The binder covers a broad surface of a metallo-beta-lactamase domain protein from a Blastocatellia bacterium, made up of β-strands and the loops and helices beside them. The structures and outcomes described here all come from computation, and none has been checked by experiment.

The target sequence is MKLIVLGSGTSIPHTTRSAPGYWLETGGGSLLLDISADTLHRMAEEQLDWANLDAIWISHFHLDHCGGLAPFLFGTRAAPETQQRRKPLGLYGPLGFRKILEAIDQADNYRLFKQPFPIELIEIEAGGDFEILPGVQAVTFSTPHTKESLAIRLKDKSGTLVYTSDTGYSEDLAAFPEAQTFS

The starting minibinder, 91 residues long, is GDDDSVVVVVQATRDKDGDLVITIIVIPNNEVVPLVMPLDDDDDPRRARIIIEMDKDDDGQIVRVKVEFFRDDDDDDEVVVELEYEFVFDR

Here is the predicted structure of the unmutated complex.
């Protein structure tokens, strides 16, 4: 696995810090962990293959973690790079994800679900256990942030990555037993 | 043993001053790479590139953490600070 941090800042405007977004490359494909408005520009700066992105994970519904999703999908609807794409884009997030994205879509009929490729929107509860990409197993667990807030553990042949998103102070991984019990 | 999993935890927290702290924890060694992203103007990196690579072969597991800080935000950005960490786990 290879993780590229695109942004780790806040929703507060800053000249040098981007809001959260993390690009993950695996043997099974590419996964974006959260997508802020800044993430779109950061993907271009890093020359990432965003047109062939396989999945997006949303940890929770604060706009600095999901606020780039609608602009991203608006762009991919018309972008020359995506017109020949046939593989689906997986959209993963907590319960309520569909309702939020549909509300944004309907606000001005943005047609975000009218992509040249299939969209698979999947709502995940805490304790979810699923294959998010080929050969990449995901497990989700609650974090002390918002009621819907989820951390994700991603395991493949190369190892295990845990992304906690925004959480309260923790002394170590012992505060998150699911993050430590991966053998 | 081959059952010894290397775990990398990427944790984003707020400190008491409201600064976002990214902590990279490599287990089993409990090695911590704290990346503080202060909001003040005295520390003027234009952006940071953080790359975490995990690899496993027959000889063991490797975790590499590379951090580059840039002063300018154009395509010819100068890297002003480079930090590299390598964690090697036998078998």
């Amino acid at each position: 696995m290879k993780l590229i941090v695109l942004g780790s800042g806040t929703s507060i405007p800053h000249t040098t810090r981007s809001a959260p977004g993390y690009w993950l490359e695996t043997g099974g494909g590419s996964l974006l962990l959260d997508i802020s408005a800044d993430t779109l520009h950061r993907m271009a700066e890093e020359q990432l293959d965003w047109a062939n992105l396989d999945a997006i994970w949303i940890s929770h519904f604060h706009l600095d973690h999901c606020g780039g999703l609608a602009p991203f999908l608006f762009g991919t609807r018309a972008a020359p790079e995506t017109q020949q794409r046939r593989k689906p884009l997986g959209l993963y997030g907590p319960l309520g994800f569909r309702k939020i994205l549909e509300a944004i879509d309907q606000a001005d009929n943005y047609r975000l679900f009218k992509q040249p490729f299939p969209i698979e929107l999947i709502e995940i509860e805490a304790g979810g256990d699923f294959e998010i990409l080929p050969g990449v197993q995901a497990v989700t667990f609650s974090t002390p942030h918002t009621k819907e807030s989820l951390a994700i553990r991603l395991k493949d042949k190369s190892g295990t990555l845990v992304y906690t998103s925004d959480t309260g102070y923790s002394e170590d991984l012992a505060a998150f037993p699911e993050a430590q019990t991966f053998s | 043993g081959d059952d010894d999993s290397v775990v990398v935890v990427v944790q984003a927290t707020r400190d008491k001053d409201g600064d976002l702290v990214i902590t990279i924890i490599v287990i089993p060694n409990n090695e911590v790479v704290p990346l503080v992203m202060p909001l003040d103007d005295d520390d003027d990196p234009r952006r940071a590139r953080i790359i975490i690579e995990m690899d496993k072969d027959d000889d063991g597991q490797i975790v590499r953490v590379k951090v580059e800080f840039f002063r300018d935000d154009d395509d010819d950005d100068e890297v002003v600070v480079e930090l590299e960490y390598e964690f090697v786990f036998d078998r």

In the starting model, the binder's first strand pairs with the target's Thr160 to Thr164 through backbone hydrogen bonds, and its fourth strand pairs with the target's Met1 to Val5. Each design alters the binder and is compared with the current lead, initially this starting sequence.

The first design, V7S, scores below the current lead. The binder's Val7, in the first strand, rests against the target's Thr160, whereas the serine variant has no reliably modelled binding mode. Serine is smaller, more polar and less inclined to form strands, so both packing and strand geometry may suffer.

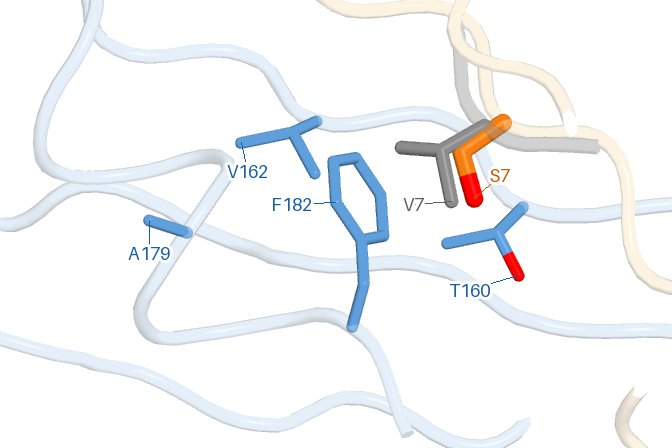
V7S near the target's Thr160 and Val162, with the old side chain in gray, the new one in orange and target residues in blue. These views use one predicted model apiece and draw its polar contacts as dashes; some don't hold up in repeat predictions, and the text doesn't count them.

P38H is predicted to diminish binding. The binder's Pro38 lies in a loop and has no persistent contact with the target, yet with histidine the placement of the binder becomes uncertain. Contacts do not explain this, although proline may help hold the loop in shape.

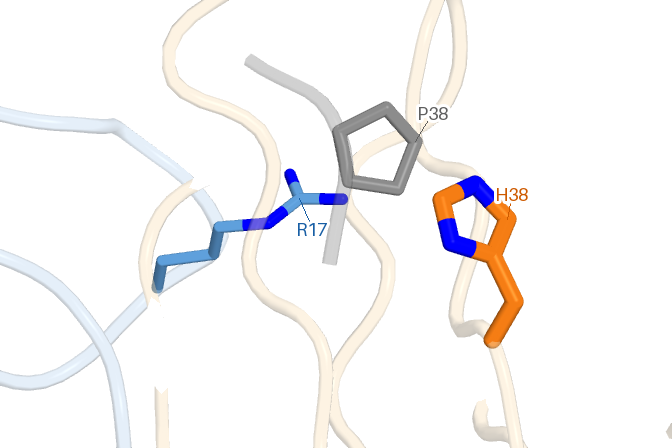
P38H overlaid on the earlier pose, near the target's Arg17.

With Q61K, predicted affinity is lower. Gln61, in a binder loop, only grazes the target's Ser158 and Gly159, and the lysine variant cannot be placed reliably. So faint a contact offers little explanation, though the added positive charge may be unwelcome near the target's Lys157.

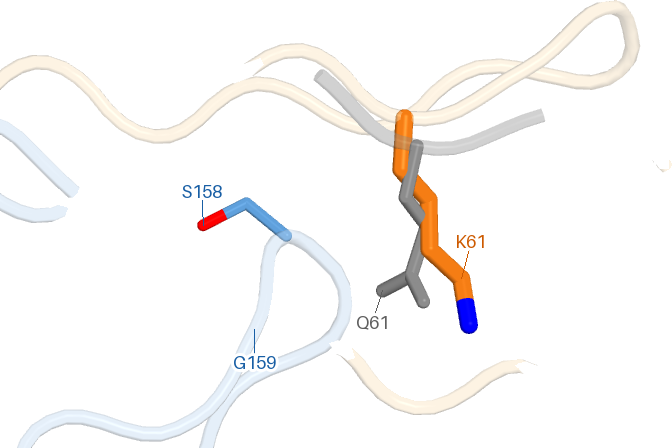
Q61K beside the target's Ser158 and Gly159.

Combining V8S, R49A and I52M is predicted to be strongly deleterious. In the lead, the binder's Val8 pairs with the target's Thr160 and Val162 and leans on Leu161. On the binder's fourth strand, Arg49 forms a salt bridge with the target's Glu46, and Ile52 pairs with and lies against the target's Leu3. The variant has no well-defined position, plausibly because it loses a charge pair and β-branched side chains on both pairing strands.

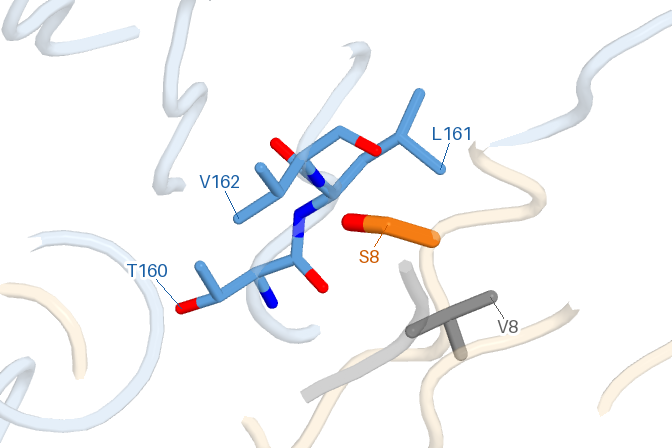
V8S overlaid on the earlier pose, with the target's Thr160, Leu161 and Val162.

R47Q is predicted to destabilize the complex. The binder's loop residue Arg47 sits near the target's Arg42, so glutamine might be expected to relieve repulsion. Instead the binding mode becomes uncertain, which the starting contacts do not account for.

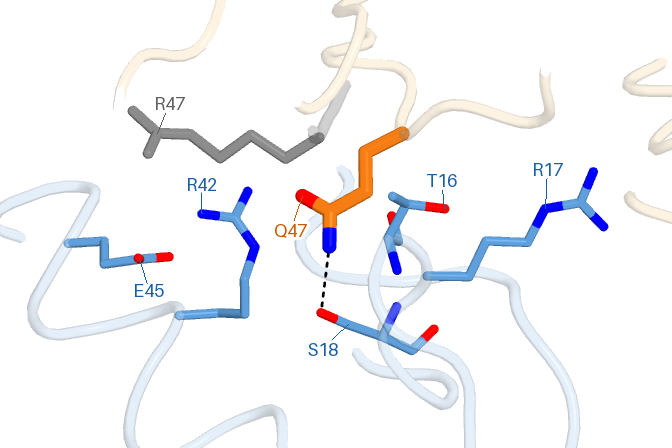
R47Q among the target's Ser18, Arg42 and Glu45.

The design carrying V9W, V10F and I22N scores far below the current lead. The binder's Val9 touches the target's Val162 and Leu173, its Val10 pairs with the target's Val162 and Thr164, and its Ile22, in the second strand, meets the target's Ser8. No dependable arrangement emerges for the variant. The aromatic rings may crowd the paired strand, and asparagine may weaken the binder's hydrophobic packing.

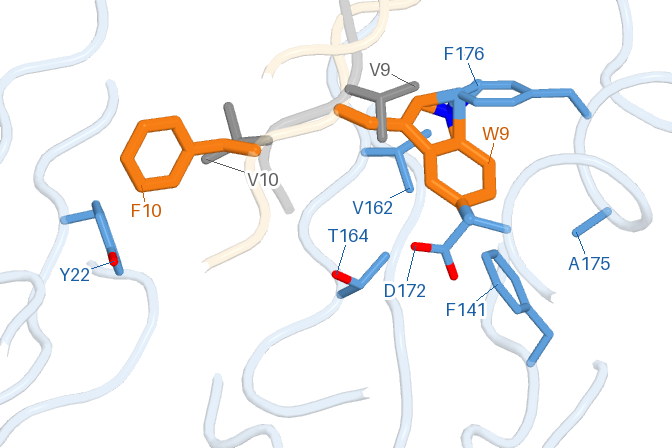
V9W and V10F near the target's Val162, Thr164 and Phe176.

Together, Q11R, P38T and M54V are predicted to diminish binding sharply. The binder's Gln11 only brushes the target's Thr164 and Thr167, and Pro38 has no lasting partner. The binder's Met54, however, pairs with the target's Met1 and nestles against Met1, Thr160 and Leu161. The variant's placement is unresolved. Shortening this methionine may contribute, but so may losing the proline, whose replacement by histidine is unfavorable alone.

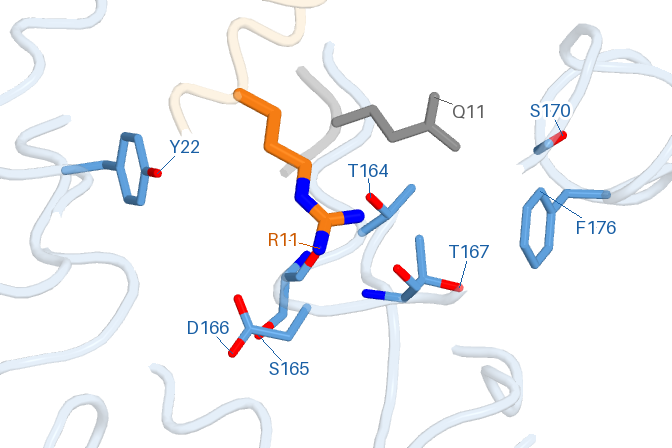
Q11R overlaid on the earlier pose, near the target's Thr164 and Thr167.

Predicted affinity is much lower with V8F, L20A and M54E, and the complex is poorly defined. Phenylalanine adds bulk where the binder's Val8 meets the target's Leu161, and alanine trims the second-strand leucine that touches the target's Ser8. Glutamate brings a charge to the largely nonpolar site around the target's Met1 and Leu161. Any of these could be responsible.

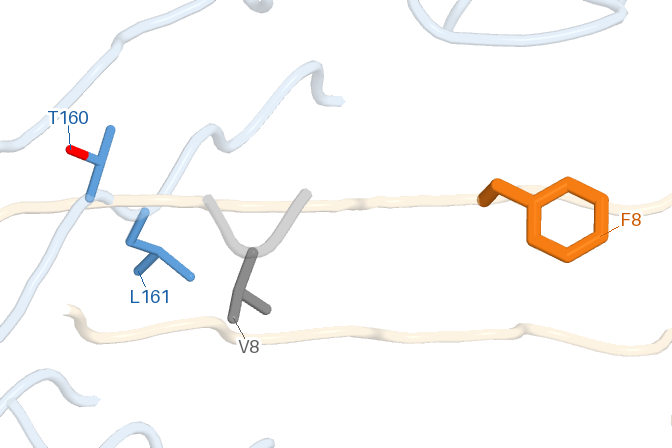
V8F overlaid on the earlier pose, beside the target's Thr160 and Leu161.

S5E is predicted to boost binding and becomes the current lead. The binder's Ser5, just before the first strand, hardly reaches the target's Lys155. The longer, negatively charged glutamate lies against that lysine, forms a salt bridge with it and hydrogen-bonds to the target's Thr160, probably securing this end of the strand. The binder also shifts, and its Arg14 gains a salt bridge with the target's Asp64, so the benefit may not be entirely local.

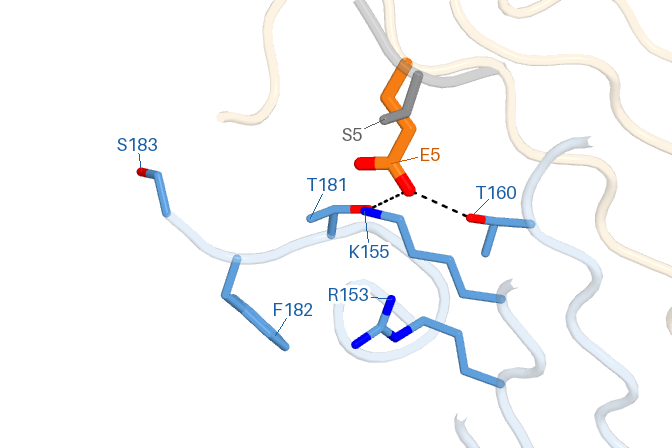
S5E with the target's Arg153, Lys155 and Thr160.

E5R, V6F and V8A together are predicted to destabilize the complex severely. Arginine replaces the binder's acidic partner for the target's Lys155 with a like charge. Phenylalanine enlarges the binder's Val6, which only skims the target's Gly159 and Thr160, while alanine reduces the side chain that meets the target's Leu161. The variant finds no dependable position, with charge reversal one likely contributor.

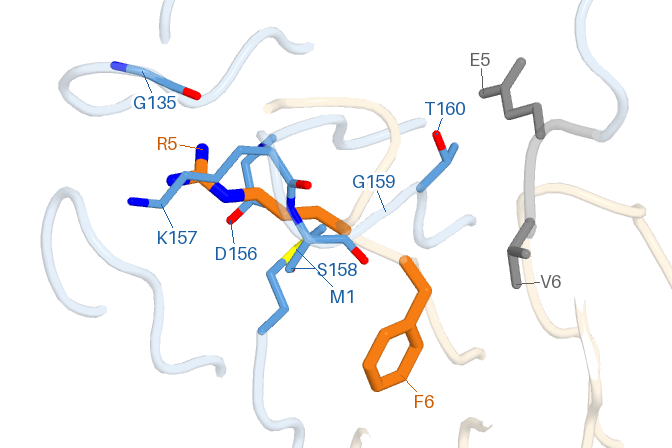
E5R and V6F overlaid on the earlier pose, near the target's Lys157, Gly159 and Thr160.

A design with E5K, V7S and I50L scores well below the current lead, by a large margin, and its binding mode is uncertain. Lysine again reverses the charge facing the target's Lys155, and V7S is already unfavorable alone. Those changes could suffice, so little can be inferred about the binder's position 50, where isoleucine pairs with and rests on the target's Val5.

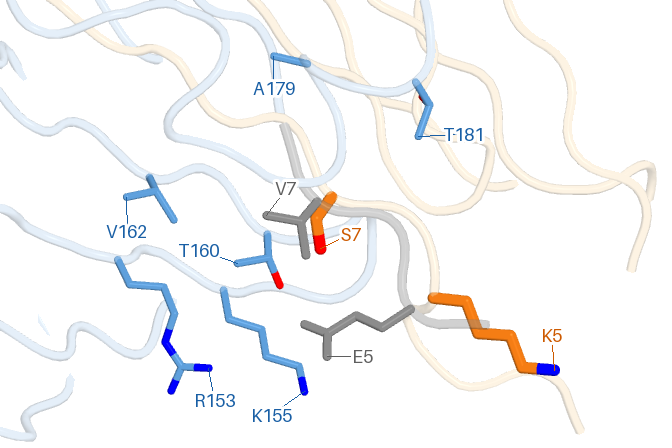
E5K and V7S near the target's Lys155, Thr160 and Val162.

The combination of A12P, M54I and D55E is predicted to be beneficial, and all three are carried forward. The binder's Ala12 has a backbone hydrogen bond with the target's Thr167; proline, which lacks an amide hydrogen, instead sets its ring against the target's Tyr163 and Ser165. The binder's Ile54 keeps the pairing with the target's Met1 and trades methionine's packing for a backbone hydrogen bond to the target's Ser158. Its neighbor Glu55 loses aspartate's faint contact with that serine.

As the binder shifts, its Val10 settles against the target's Leu3 and Leu161, and its Ile22 against the target's Val5. Meanwhile the binder's Val8 leaves Leu161, and its Arg14 loses salt bridges to the target's Asp64 and Asp166. The new hydrophobic packing may outweigh these losses, but no single change can be credited.

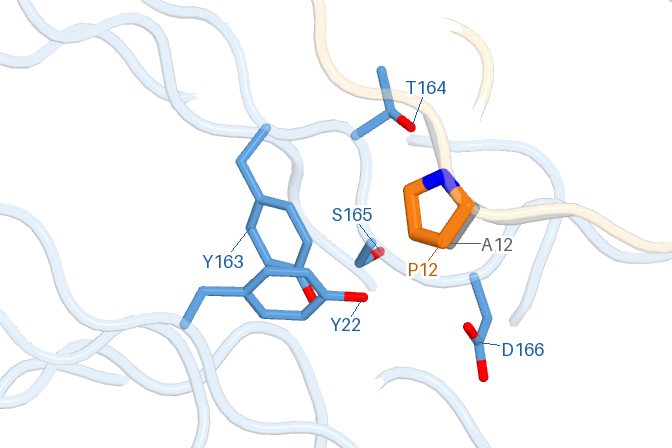
A12P beside the target's Tyr163 and Ser165.

R47G is predicted to be neutral, and the lead stays as it is. By now the binder's Arg47 hydrogen-bonds to the target's Ser18 and forms a salt bridge with Glu45, while pressing against the like-charged Arg42. Glycine makes none of these contacts, so attraction and repulsion may roughly cancel in this arrangement. That leaves the earlier penalty for glutamine, in a different background, unexplained.

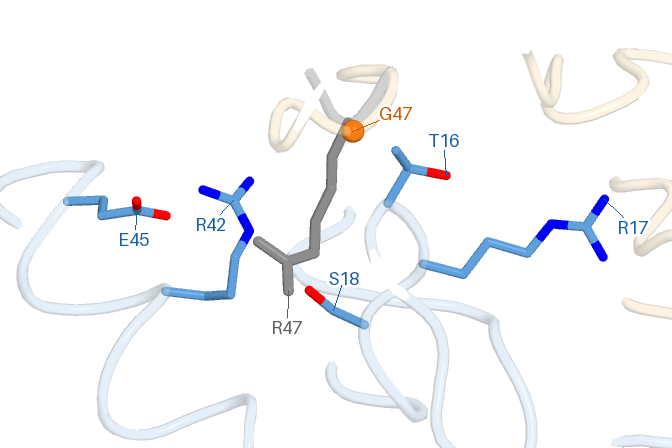
R47G near the target's Ser18, Arg42 and Glu45.

For M37D, P45S and R49Y, predicted affinity is far lower, and the binder cannot be positioned reliably. Its loop residues Met37 and Pro45 contribute little directly, the former having no stable contact and the latter just reaching the target's Thr16. Tyrosine, however, cannot reproduce Arg49's salt bridge with the target's Glu46. That loss is a plausible cause, as is altered loop structure.

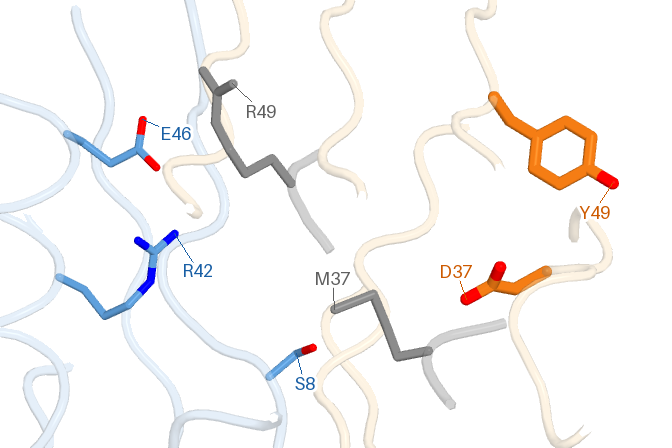
R49Y and M37D overlaid on the earlier pose, with the target's Ser8, Arg42 and Glu46.

D15I, L39T and R46A together score below the current lead. Isoleucine loses the slight contact of the binder's first-strand Asp15 with the target's Tyr169 and Ser170. The binder's loop positions 39 and 46 remain marginally in touch with the target's Arg17 and Thr16, respectively, and its Arg14 regains a salt bridge with the target's Asp166. These modest differences do not explain the decline.

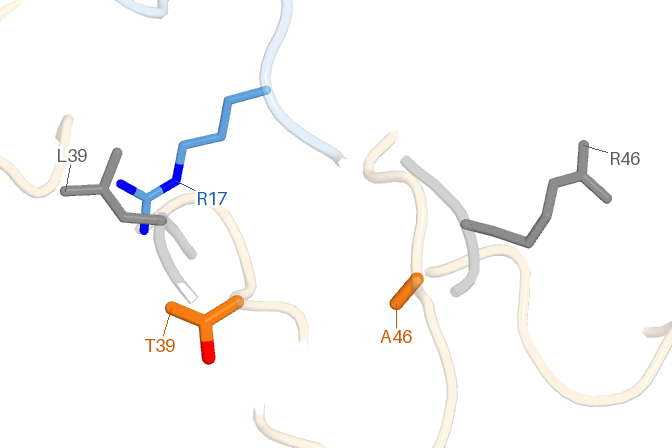
L39T and R46A near the target's Arg17, with the earlier binder overlaid on the new pose.

P12L, L39F and R47L are jointly predicted to be highly deleterious. The binder's Leu12 keeps proline's contacts, reaches the target's Tyr22 and forms backbone hydrogen bonds with Thr164 and Thr167. The binder's Val9 and Ile27 also meet the target's Leu173, and Arg14 bridges to the target's Asp166. Conversely, the binder's Phe39 loses touch with the target's Arg17, and Leu47 gives up arginine's polar interactions, merely brushing the target's Thr16. Since glycine is tolerated at 47, that loss seems insufficient. Exposed hydrophobic loop residues may be costly, but the contacts give no clear answer.

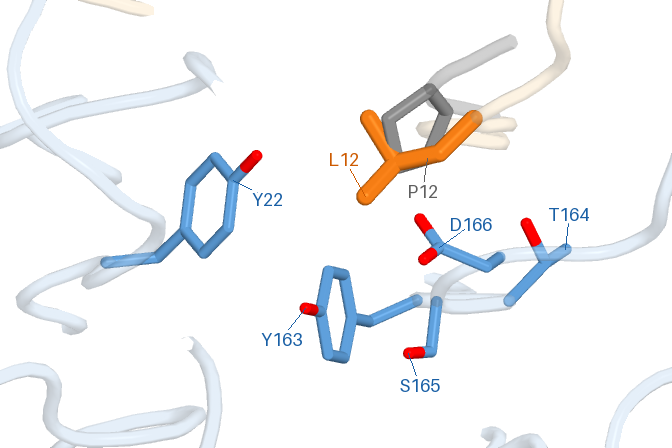
P12L among the target's Tyr22, Tyr163, Thr164 and Ser165.

L39T, I50L and K56R are predicted to stabilize the complex, and this design becomes the current lead. The binder's Thr39 now rests against the target's Thr16, a small polar partner, where leucine only grazed Arg17. Its Leu50 preserves both pairing and packing with the target's Val5. Its Arg56, like the lysine before it, hydrogen-bonds to the backbone of the target's Lys157 and lies along Ser158. Elsewhere, the binder's Lys16 leaves the target's Tyr169, and its Arg47 moves away from the target's Arg42, perhaps easing repulsion. L39T and I50L each also occur in unfavorable combinations, so the gain belongs to the set.

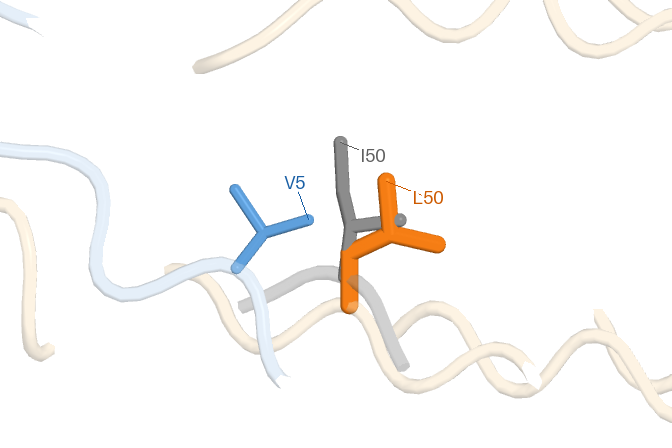
I50L against the target's Val5.

L20D scores far below the current lead. The binder's Leu20, in the second strand, makes only glancing contact with the target's Ser18, yet aspartate leaves the complex without a reliable arrangement. Aspartate favors strands poorly and is costly to bury, so it may disturb the binder's own fold or introduce an unpaired charge at the interface.

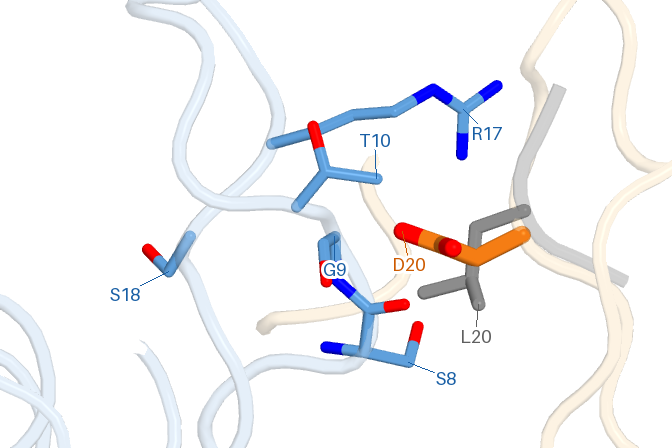
L20D near the target's Ser8, Arg17 and Ser18.

The best design overall carries S5E, A12P, L39T, I50L, M54I, D55E and K56R. It scores far above the start, and its interface is modelled with confidence.

Its sequence is GDDDEVVVVVQPTRDKDGDLVITIIVIPNNEVVPLVMPTDDDDDPRRARLIIEIERDDDGQIVRVKVEFFRDDDDDDEVVVELEYEFVFDR

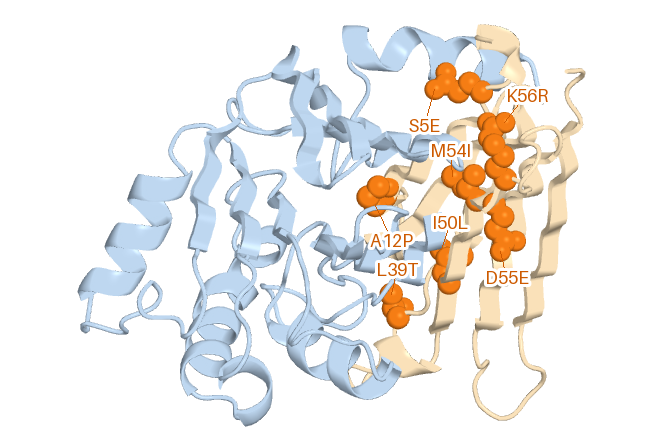
The final complex, with the target in pale blue, the binder in pale orange and side chains that differ from the start as orange spheres.

The predictions favor a binder that pairs with two target strands. Binder positions 6, 8 and 10 bond to the backbone of the target's Thr160, Val162 and Thr164, and positions 50, 52 and 54 to that of its Val5, Leu3 and Met1. Medium-sized aliphatic side chains suit these strands: valines at 6 to 10, and leucine or isoleucine at 50, 52 and 54. Around them, the favored binder has glutamate at 5 facing the target's Lys155 and arginine at 49 facing its Glu46. Proline at 12, threonine at 39 and arginine at 56 fit the margins, although their support comes from combined changes.

Taken singly, the predictions argue against serine at binder position 7, aspartate at 20, histidine at 38, lysine at 61 and, in the starting background, glutamine at 47. Combined changes more tentatively caution against positive charge at 5, aromatic or very small residues in the first strand's valine run, and loss of Arg49. Contacts alone are an incomplete guide to predicted affinity, since a design can gain them and still decline, and residues that scarcely meet the target can still matter.